The starting design is a nanobody of 122 residues, set against a peptidase S24/S26A/S26B/S26C domain-containing protein from Candidatus Kaiserbacteria, or possibly one domain of it. All structures and effects described here come from a structure prediction model, and real binding may differ.

Target sequence: MGKVFNVMKDETNDRPLDIHDYLVKHPASTFFMKMEGDGPEGSGIEEGDVLVVDRSVTAKRGSIVVMTEDGELKVTKFPSSDDSAESSLWGVVIGLLRNF

Starting nanobody: QVQLQESGGGLVQAGGSLRLSCAASGTILPILSMGWYRQAPGKERELVASIRIGGRTEYADSVKGRFTISRDNAKNTVYLQMNSLKPEDTAVYYCAVTASNSVRGSSRYYYWGQGTQVTVSS

Predicted complex (target, then binder):
């Protein structure tokens, strides 16, 4: 049910597809995090999804992002409507994994 | 597996300064808060200072204005700058780290350092 990735065109390719290598562009800045509750409306993110979050990626309008708020992490669309001094961008959601 | 490396404790005269540091390594989890607790002989362990993800800080009343906590997010390291030290600050100081593997969730993992002695002489 997730997005179809174009992984069949691996140009280095006598190796089996390694989904970790495909998804993780910057290992030192990438986290796998479980979603509790549904994500922002229209995002398609649901309870139990595993988000792939990269802290080195620059958010752009329409990105799904993880923000800090009161010492917690939340998921929202960028730009966030929350202008409080307590909110800050933590990372950008670059993919998700969903089990059925 | 989170590993905590503490440094910076020791003996200092009253009015002096020390800087504690605690580096967290080996985690694949977001770190939600880092901070310091202390325990003097015969007393319960008490919060000294903490800094949460997003930057909000908390201090015990007894240290406000004298201690400053800060965090280097790139290094997952917390620092406690302790100025104007008093004999009453003598204690074992413990690094404390809270991590989580969830967004909007309540699961938490708690890690404690081995503790470092701070002794403030008169």
């Amino acid at each position: 049910m997730g997005k179809v990735f174009n992984v069949m065109k691996d140009e280095t390719n006598d190796r089996p597809l390694d989904i970790h290598d495909y998804l993780v562009k910057h290992p030192a800045s990438t986290f796998f995090m479980k979603m509790e509750g549904d994500g922002p409306e229209g995002s398609g993110i649901e309870e139990g999804d595993v988000l792939v979050v990269d802290r080195s990626v620059t958010a752009k309008r329409g990105s799904i992002v993880v923000m800090t708020e009161d010492g917690e992490l939340k998921v929202t669309k960028f730009p966030s409507s929350d202008d409080s001094a307590e909110s800050s961008l933590w990372g950008v959601v670059i993919g998700l994994l969903r089990n059925f | 597996q989170v590993q905590l490396q503490e440094s910076g404790g020791g003996l200092v005269q009253a009015g002096g300064s020390l800087r504690l540091s605690c580096a967290a390594s080996g985690t694949i989890l977001p770190i939600l808060s880092m901070g310091w607790y202390r325990q003097a002989p015969g007393k319960e362990r008490e919060l000294v200072a903490s800094i949460r993800i997003g930057g909000r800080t908390e201090y015990a009343d007894s240290v406000k204005g004298r201690f400053t906590i800060s965090r280097d997010n790139a290094k997952n390291t917390v620092y406690l700058q302790m100025n104007s030290l008093k004999p009453e600050d003598t204690a074992v100081y413990y690094c404390a780290v809270t991590a989580s593997n969830s967004v909007r969730g309540s699961s938490r993992y708690y890690y404690w350092g081995q503790g470092t002695q701070v002794t403030v002489s008169s």

Numbering runs sequentially along each chain, without an antibody scheme. The nanobody's CDR3 lies along exposed target strands, pairing backbone to backbone: N101 with target K34, V103 with target K34 and E36, and R104 with target L73. From CDR1, P30 rests on the target's hydrophobic F31, M33, L73 and W90, while L32 also meets L73. From CDR2, I53 sits against target T68, G71 and W90, and R52 and R56 reach target D70.

Each design mutates the parent sequence, meaning the best nanobody so far, and is compared with it.

## Design 1: R104N

With R104N in CDR3, predicted binding is greatly improved. Both residues lie against target M35 and K74 and pair with the L73 backbone. Arginine also hydrogen bonds to the backbone of target D38, whereas asparagine bonds to that of V75. A short, neutral amide probably suits this strand, beside the positive K74, better than a long cation does. Binder R52 loses its packing against target D70, but N104 is carried forward.

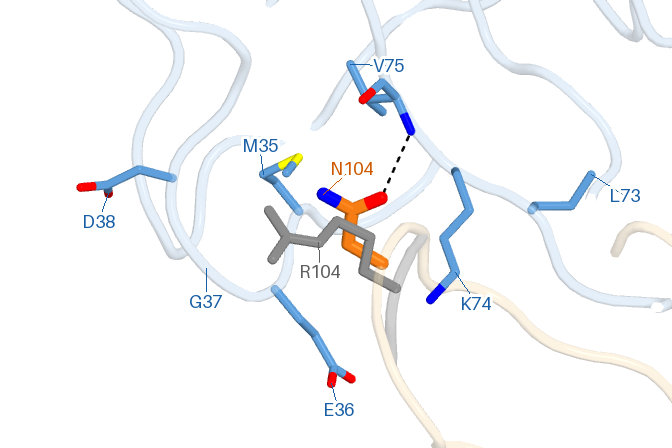
R104N beside target M35, D38, L73, K74 and V75, with the old side chain gray, the new one orange and target residues blue. In every panel, a dashed line is a polar contact in that particular model; a bond that most other predictions lack is treated as absent in the text.

## Design 2: I28N

I28N in CDR1 leaves predicted binding essentially unchanged. Isoleucine only grazes target F31, and asparagine does the same. With so little surface buried, swapping a hydrophobic side chain for a polar one probably costs little. The parent sequence keeps I28.

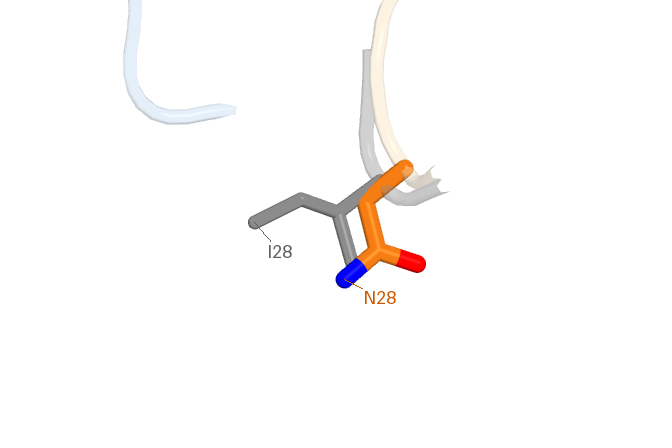
I28N, with no target residue near enough to be drawn.

## Design 3: S102K

S102K in CDR3 is expected to make little difference to affinity. Serine rests against target E36 and hydrogen bonds to it. Lysine gives up that bond but stretches along both K34 and E36, so the loss and gain may cancel. The mutation is not kept.

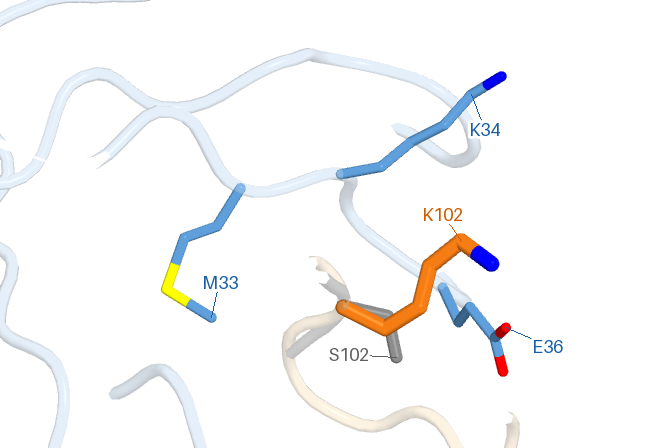
S102K near target M33, K34 and E36.

## Design 4: S100T/N101D/S102K

The CDR3 combination S100T/N101D/S102K is expected to enhance affinity. T100 brushes target M33 and L73, where serine brushed only M33. D101 preserves the backbone bond to target K34, and K102 repeats the exchange seen in design 3.

Since S102K alone was neutral, the gain probably involves T100 or D101, perhaps together with the lysine. An aspartate near target K34 could be electrostatically helpful, but these small contact changes do not settle the cause. All three mutations enter the parent sequence.

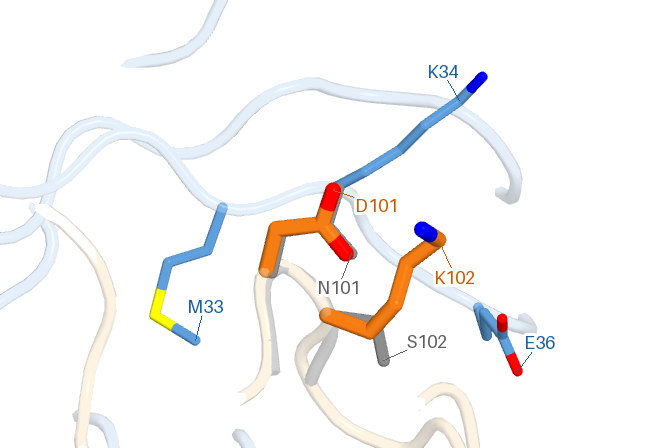
N101D and S102K near target M33, K34 and E36.

## Design 5: R52Y/K102W/V103Y

Predicted binding is sharply reduced by R52Y/K102W/V103Y. The model cannot place this nanobody reliably, so only the old contacts are informative. In CDR2, R52 bonded to the backbone of target D70 and formed a salt bridge with E86. In CDR3, K102 lay along target K34 and E36, and V103 against M33 and V75. Aromatic rings may crowd the paired backbones, and tyrosine cannot replace the salt bridge, but no single mutation can be blamed. The design is discarded.

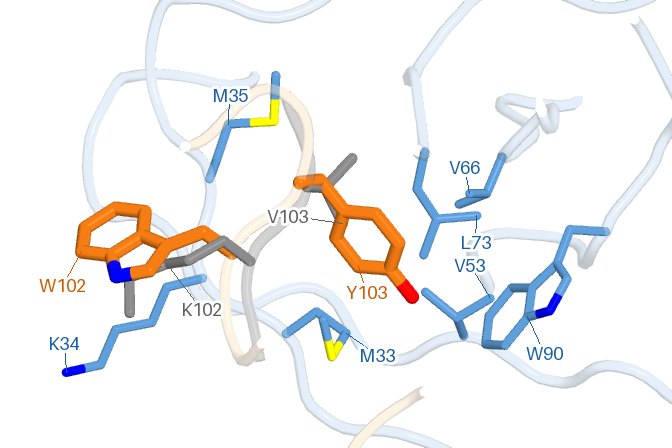
K102W and V103Y with target M33, K34, M35, V66, L73 and W90.

## Design 6: I28P/D101L/N104E

I28P/D101L/N104E is expected to reduce affinity greatly. Yet P28 sits more closely on target F31, L101 retains the backbone bond to K34, and E104 keeps asparagine's contacts while adding a salt bridge to target K74. Binder R52 gains a salt bridge with target D70, although K102 loses its packing on K34 and E36.

The contacts do not readily explain so large a drop. Removing the charge at 101 or confining one at 104 may be costly, so extra salt bridges are no guarantee of a gain. The parent sequence stands.

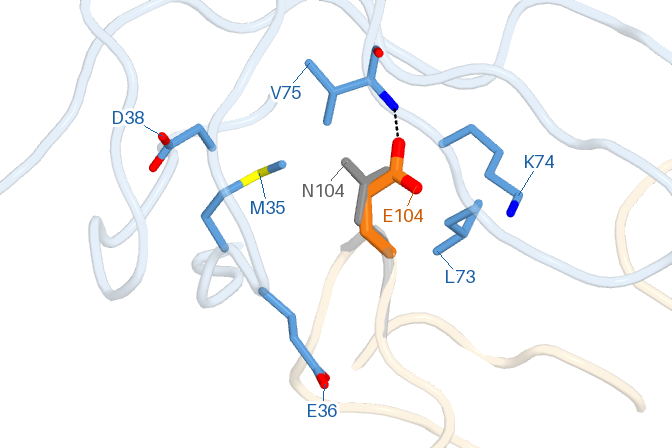
N104E among target M35, E36, D38, L73, K74 and V75.

## Design 7: P30S/L32D/N104K

For P30S/L32D/N104K, predicted binding is much reduced. No dependable bound arrangement emerges. Binder P30 and L32 covered the hydrophobic patch around target L73, which serine and aspartate are poorly suited to do, and K104 would put a positive charge beside target K74. Any of these could contribute, and none is retained.

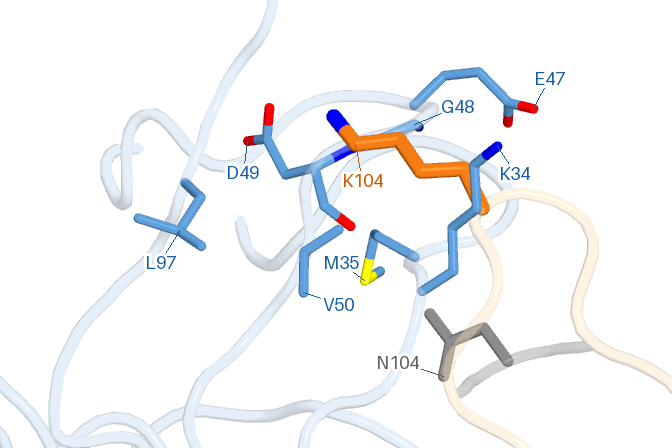
N104K, overlaid on the earlier design's pose, with target K34, M35, E47, D49 and V50.

## Design 8: R108Y

After R108Y in CDR3, predicted binding stays about level. Arginine's salt bridge with target E72 gives way to a hydrogen bond and packing against the same residue. These seem to be comparable ways of meeting the glutamate, and R108 stays.

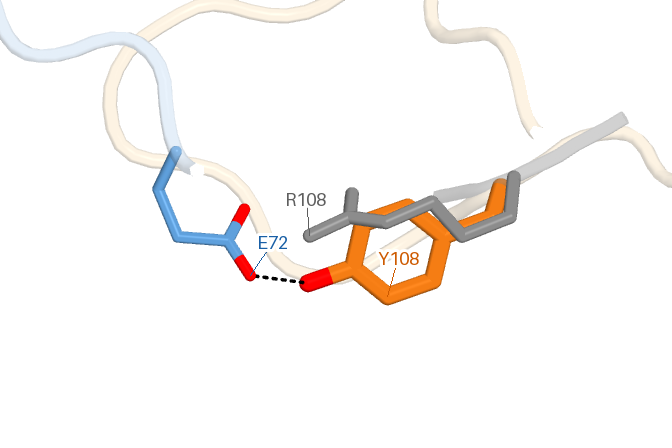
R108Y next to target E72.

## Design 9: G105S

Predicted binding is improved by G105S in CDR3. Glycine only skims target E36 and E72, whereas serine settles against E36 and hydrogen bonds to it. A small hydroxyl-bearing side chain likely supplies a partner for the glutamate without crowding it. Binder K102 stops packing on target K34 and now forms a salt bridge with E36. S105 joins the parent sequence.

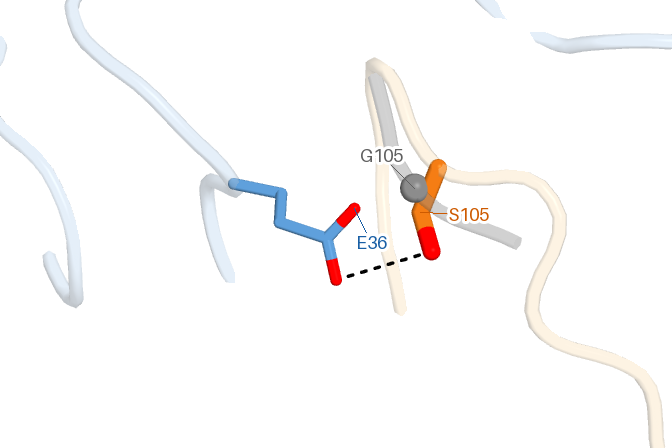
G105S next to target E36.

## Design 10: I28L/N104T/S105Y

A large reduction in affinity is expected from I28L/N104T/S105Y. The resulting complex is too uncertain to interpret. Position 28 had little contact, so the CDR3 mutations are the likelier causes: threonine may not reach the target V75 backbone as asparagine did, and tyrosine may be too bulky for serine's place at E36. The parent sequence is retained.

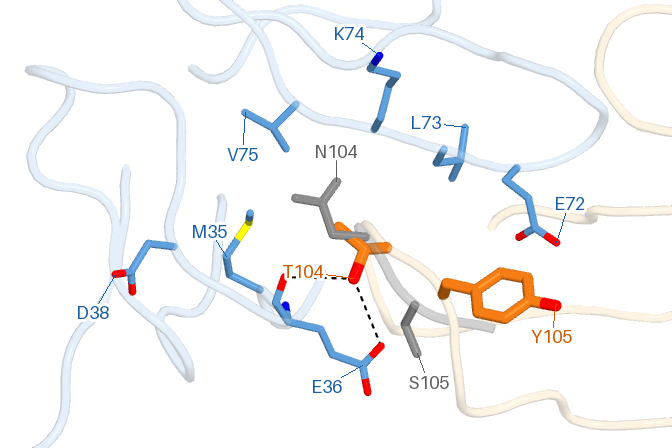
N104T and S105Y with target M35, E36, E72, K74 and V75.

## Design 11: P30D/K102H/V103W

P30D/K102H/V103W leaves predicted binding greatly reduced. The model finds no trustworthy placement. Aspartate would bring charge to the hydrophobic patch under binder P30, and histidine would probably weaken the salt bridge to target E36. Tryptophan may overfill the space V103 occupies among target M33, M35, V66 and V75. These effects cannot be separated, and all three mutations are dropped.

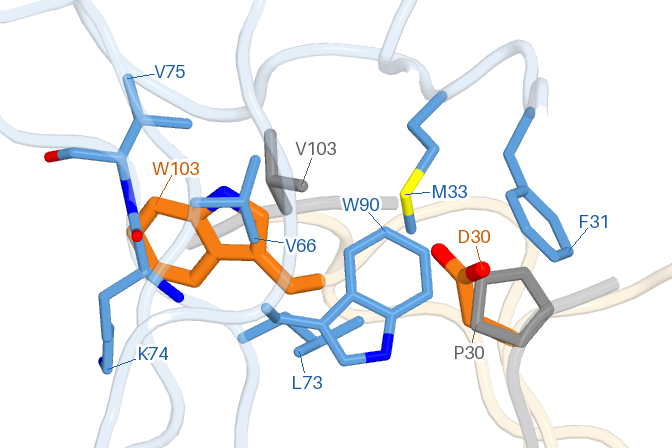
P30D and V103W, overlaid on the earlier design's pose, with target F31, M33, V66, L73, V75 and W90.

## Design 12: I28N

When I28N is made in the current parent sequence, predicted binding is again about the same. Asparagine grazes target M1 as well as F31, but neither contact is substantial. This supports a peripheral role for the position, which remains isoleucine.

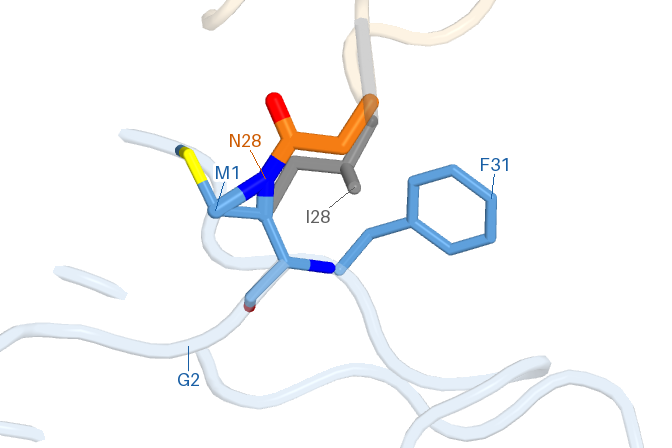
I28N near target M1, G2 and F31.

## Design 13: K102Q/V103M/S106N

The CDR3 mutations K102Q/V103M/S106N are expected to reduce affinity steeply. The nanobody's position can no longer be modelled with confidence. Glutamine lacks the charge for a salt bridge to target E36, and methionine is longer than the valine in the hydrophobic pocket. S106 had only glancing contact with target E36 and E72, though changing it could alter the loop's shape. The cause is unresolved, and nothing is carried forward.

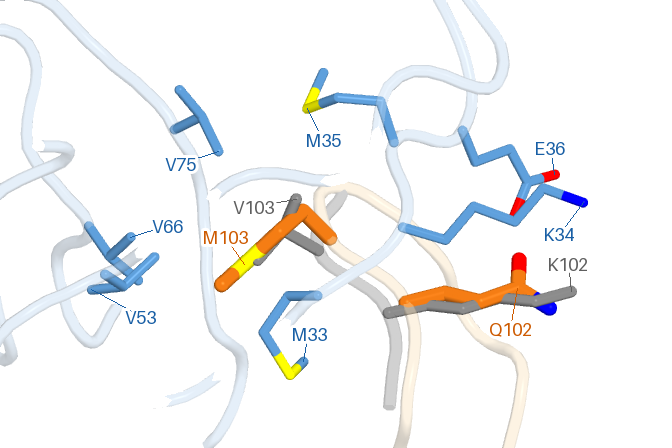
K102Q and V103M with target M33, K34, M35, E36, V66 and V75.

## Design 14: L29Y

No appreciable change in affinity is expected from L29Y in CDR1. Tyrosine, like leucine, makes only marginal contact with target F31, so its ring apparently finds little to stack on. L29 is kept.

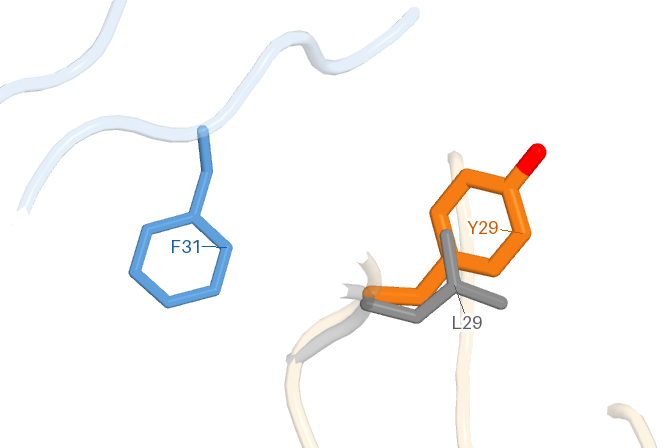
L29Y near target F31.

## Design 15: V103I

With V103I in CDR3, predicted binding is reduced. Isoleucine keeps the backbone bonds to target K34 and E36 and the packing on M33, M35 and V75. It reaches target L51 and K74 but loses V66, while binder N104 loses its packing on K74. Even one extra carbon seems to disturb the fit, consistent with the designs carrying larger residues here. Valine stays.

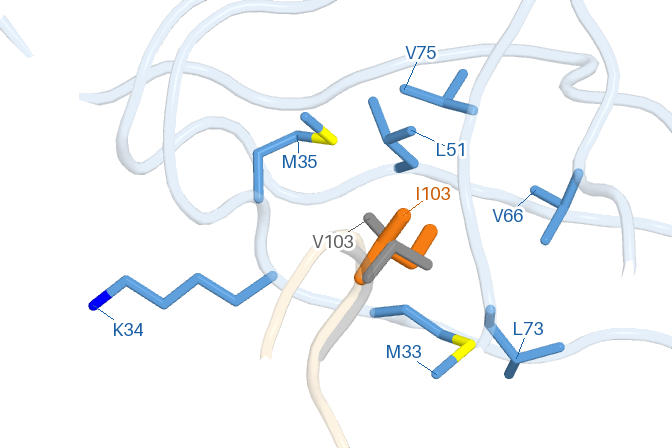
V103I among target M33, M35, L51, V66 and V75.

## Design 16: N104R

The reversion N104R is expected to reduce affinity greatly. Arginine regains the bond to the target D38 backbone, but gives up the V75 bond and the packing on K74. Binder V103 shifts from target M35 and V66 toward L73, and salt bridges gained from binder R52 and R56 to target E86 do not compensate. Together with design 1, this suggests that asparagine helps CDR3 seat closely. N104 remains.

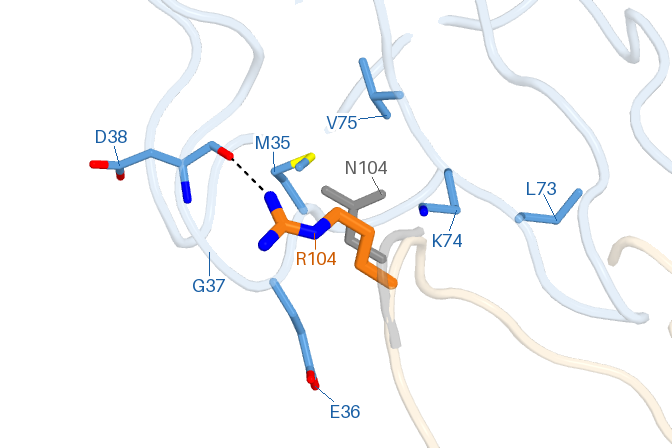
N104R beside target M35, D38, L73, K74 and V75.

## What the target wants

The best sequence overall is design 9, carrying S100T/N101D/S102K/R104N/G105S. Its interface is modelled with confidence, and predicted binding is greatly improved over the start.

Final nanobody: QVQLQESGGGLVQAGGSLRLSCAASGTILPILSMGWYRQAPGKERELVASIRIGGRTEYADSVKGRFTISRDNAKNTVYLQMNSLKPEDTAVYYCAVTATDKVNSSSRYYYWGQGTQVTVSS

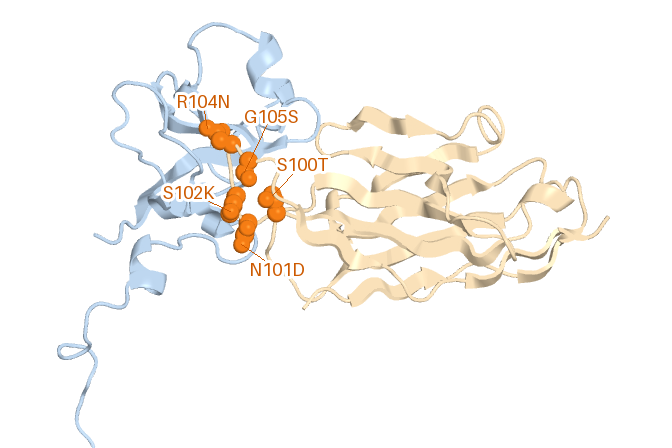
The whole final complex, with the target pale blue, the nanobody pale orange and side chains that differ from the start as orange spheres.

The predictions favor a CDR3 whose backbone pairs with target K34, E36 and L73, using compact side chains at its center. Binder position 103 suits valine, fitted among target M33, M35, V66 and V75. Position 104 suits asparagine, bonded to the target V75 backbone, and 105 suits serine, bonded to target E36. T100, D101 and K102 are favored as a group, with their individual contributions unknown.

Around this core, the models keep binder P30, L32 and I53 on the hydrophobic surface around target L73 and W90, and R52 at the target D70 backbone, though none was tested alone. Binder positions 28, 29 and 108 tolerate the single mutations tried, without gain.

The predictions argue most directly against enlarging V103 or placing arginine at 104. With less certainty, because the evidence comes from combined mutations, they also disfavor other replacements for N104, a bulky ring at 105, and polar or charged residues at 30 and 32.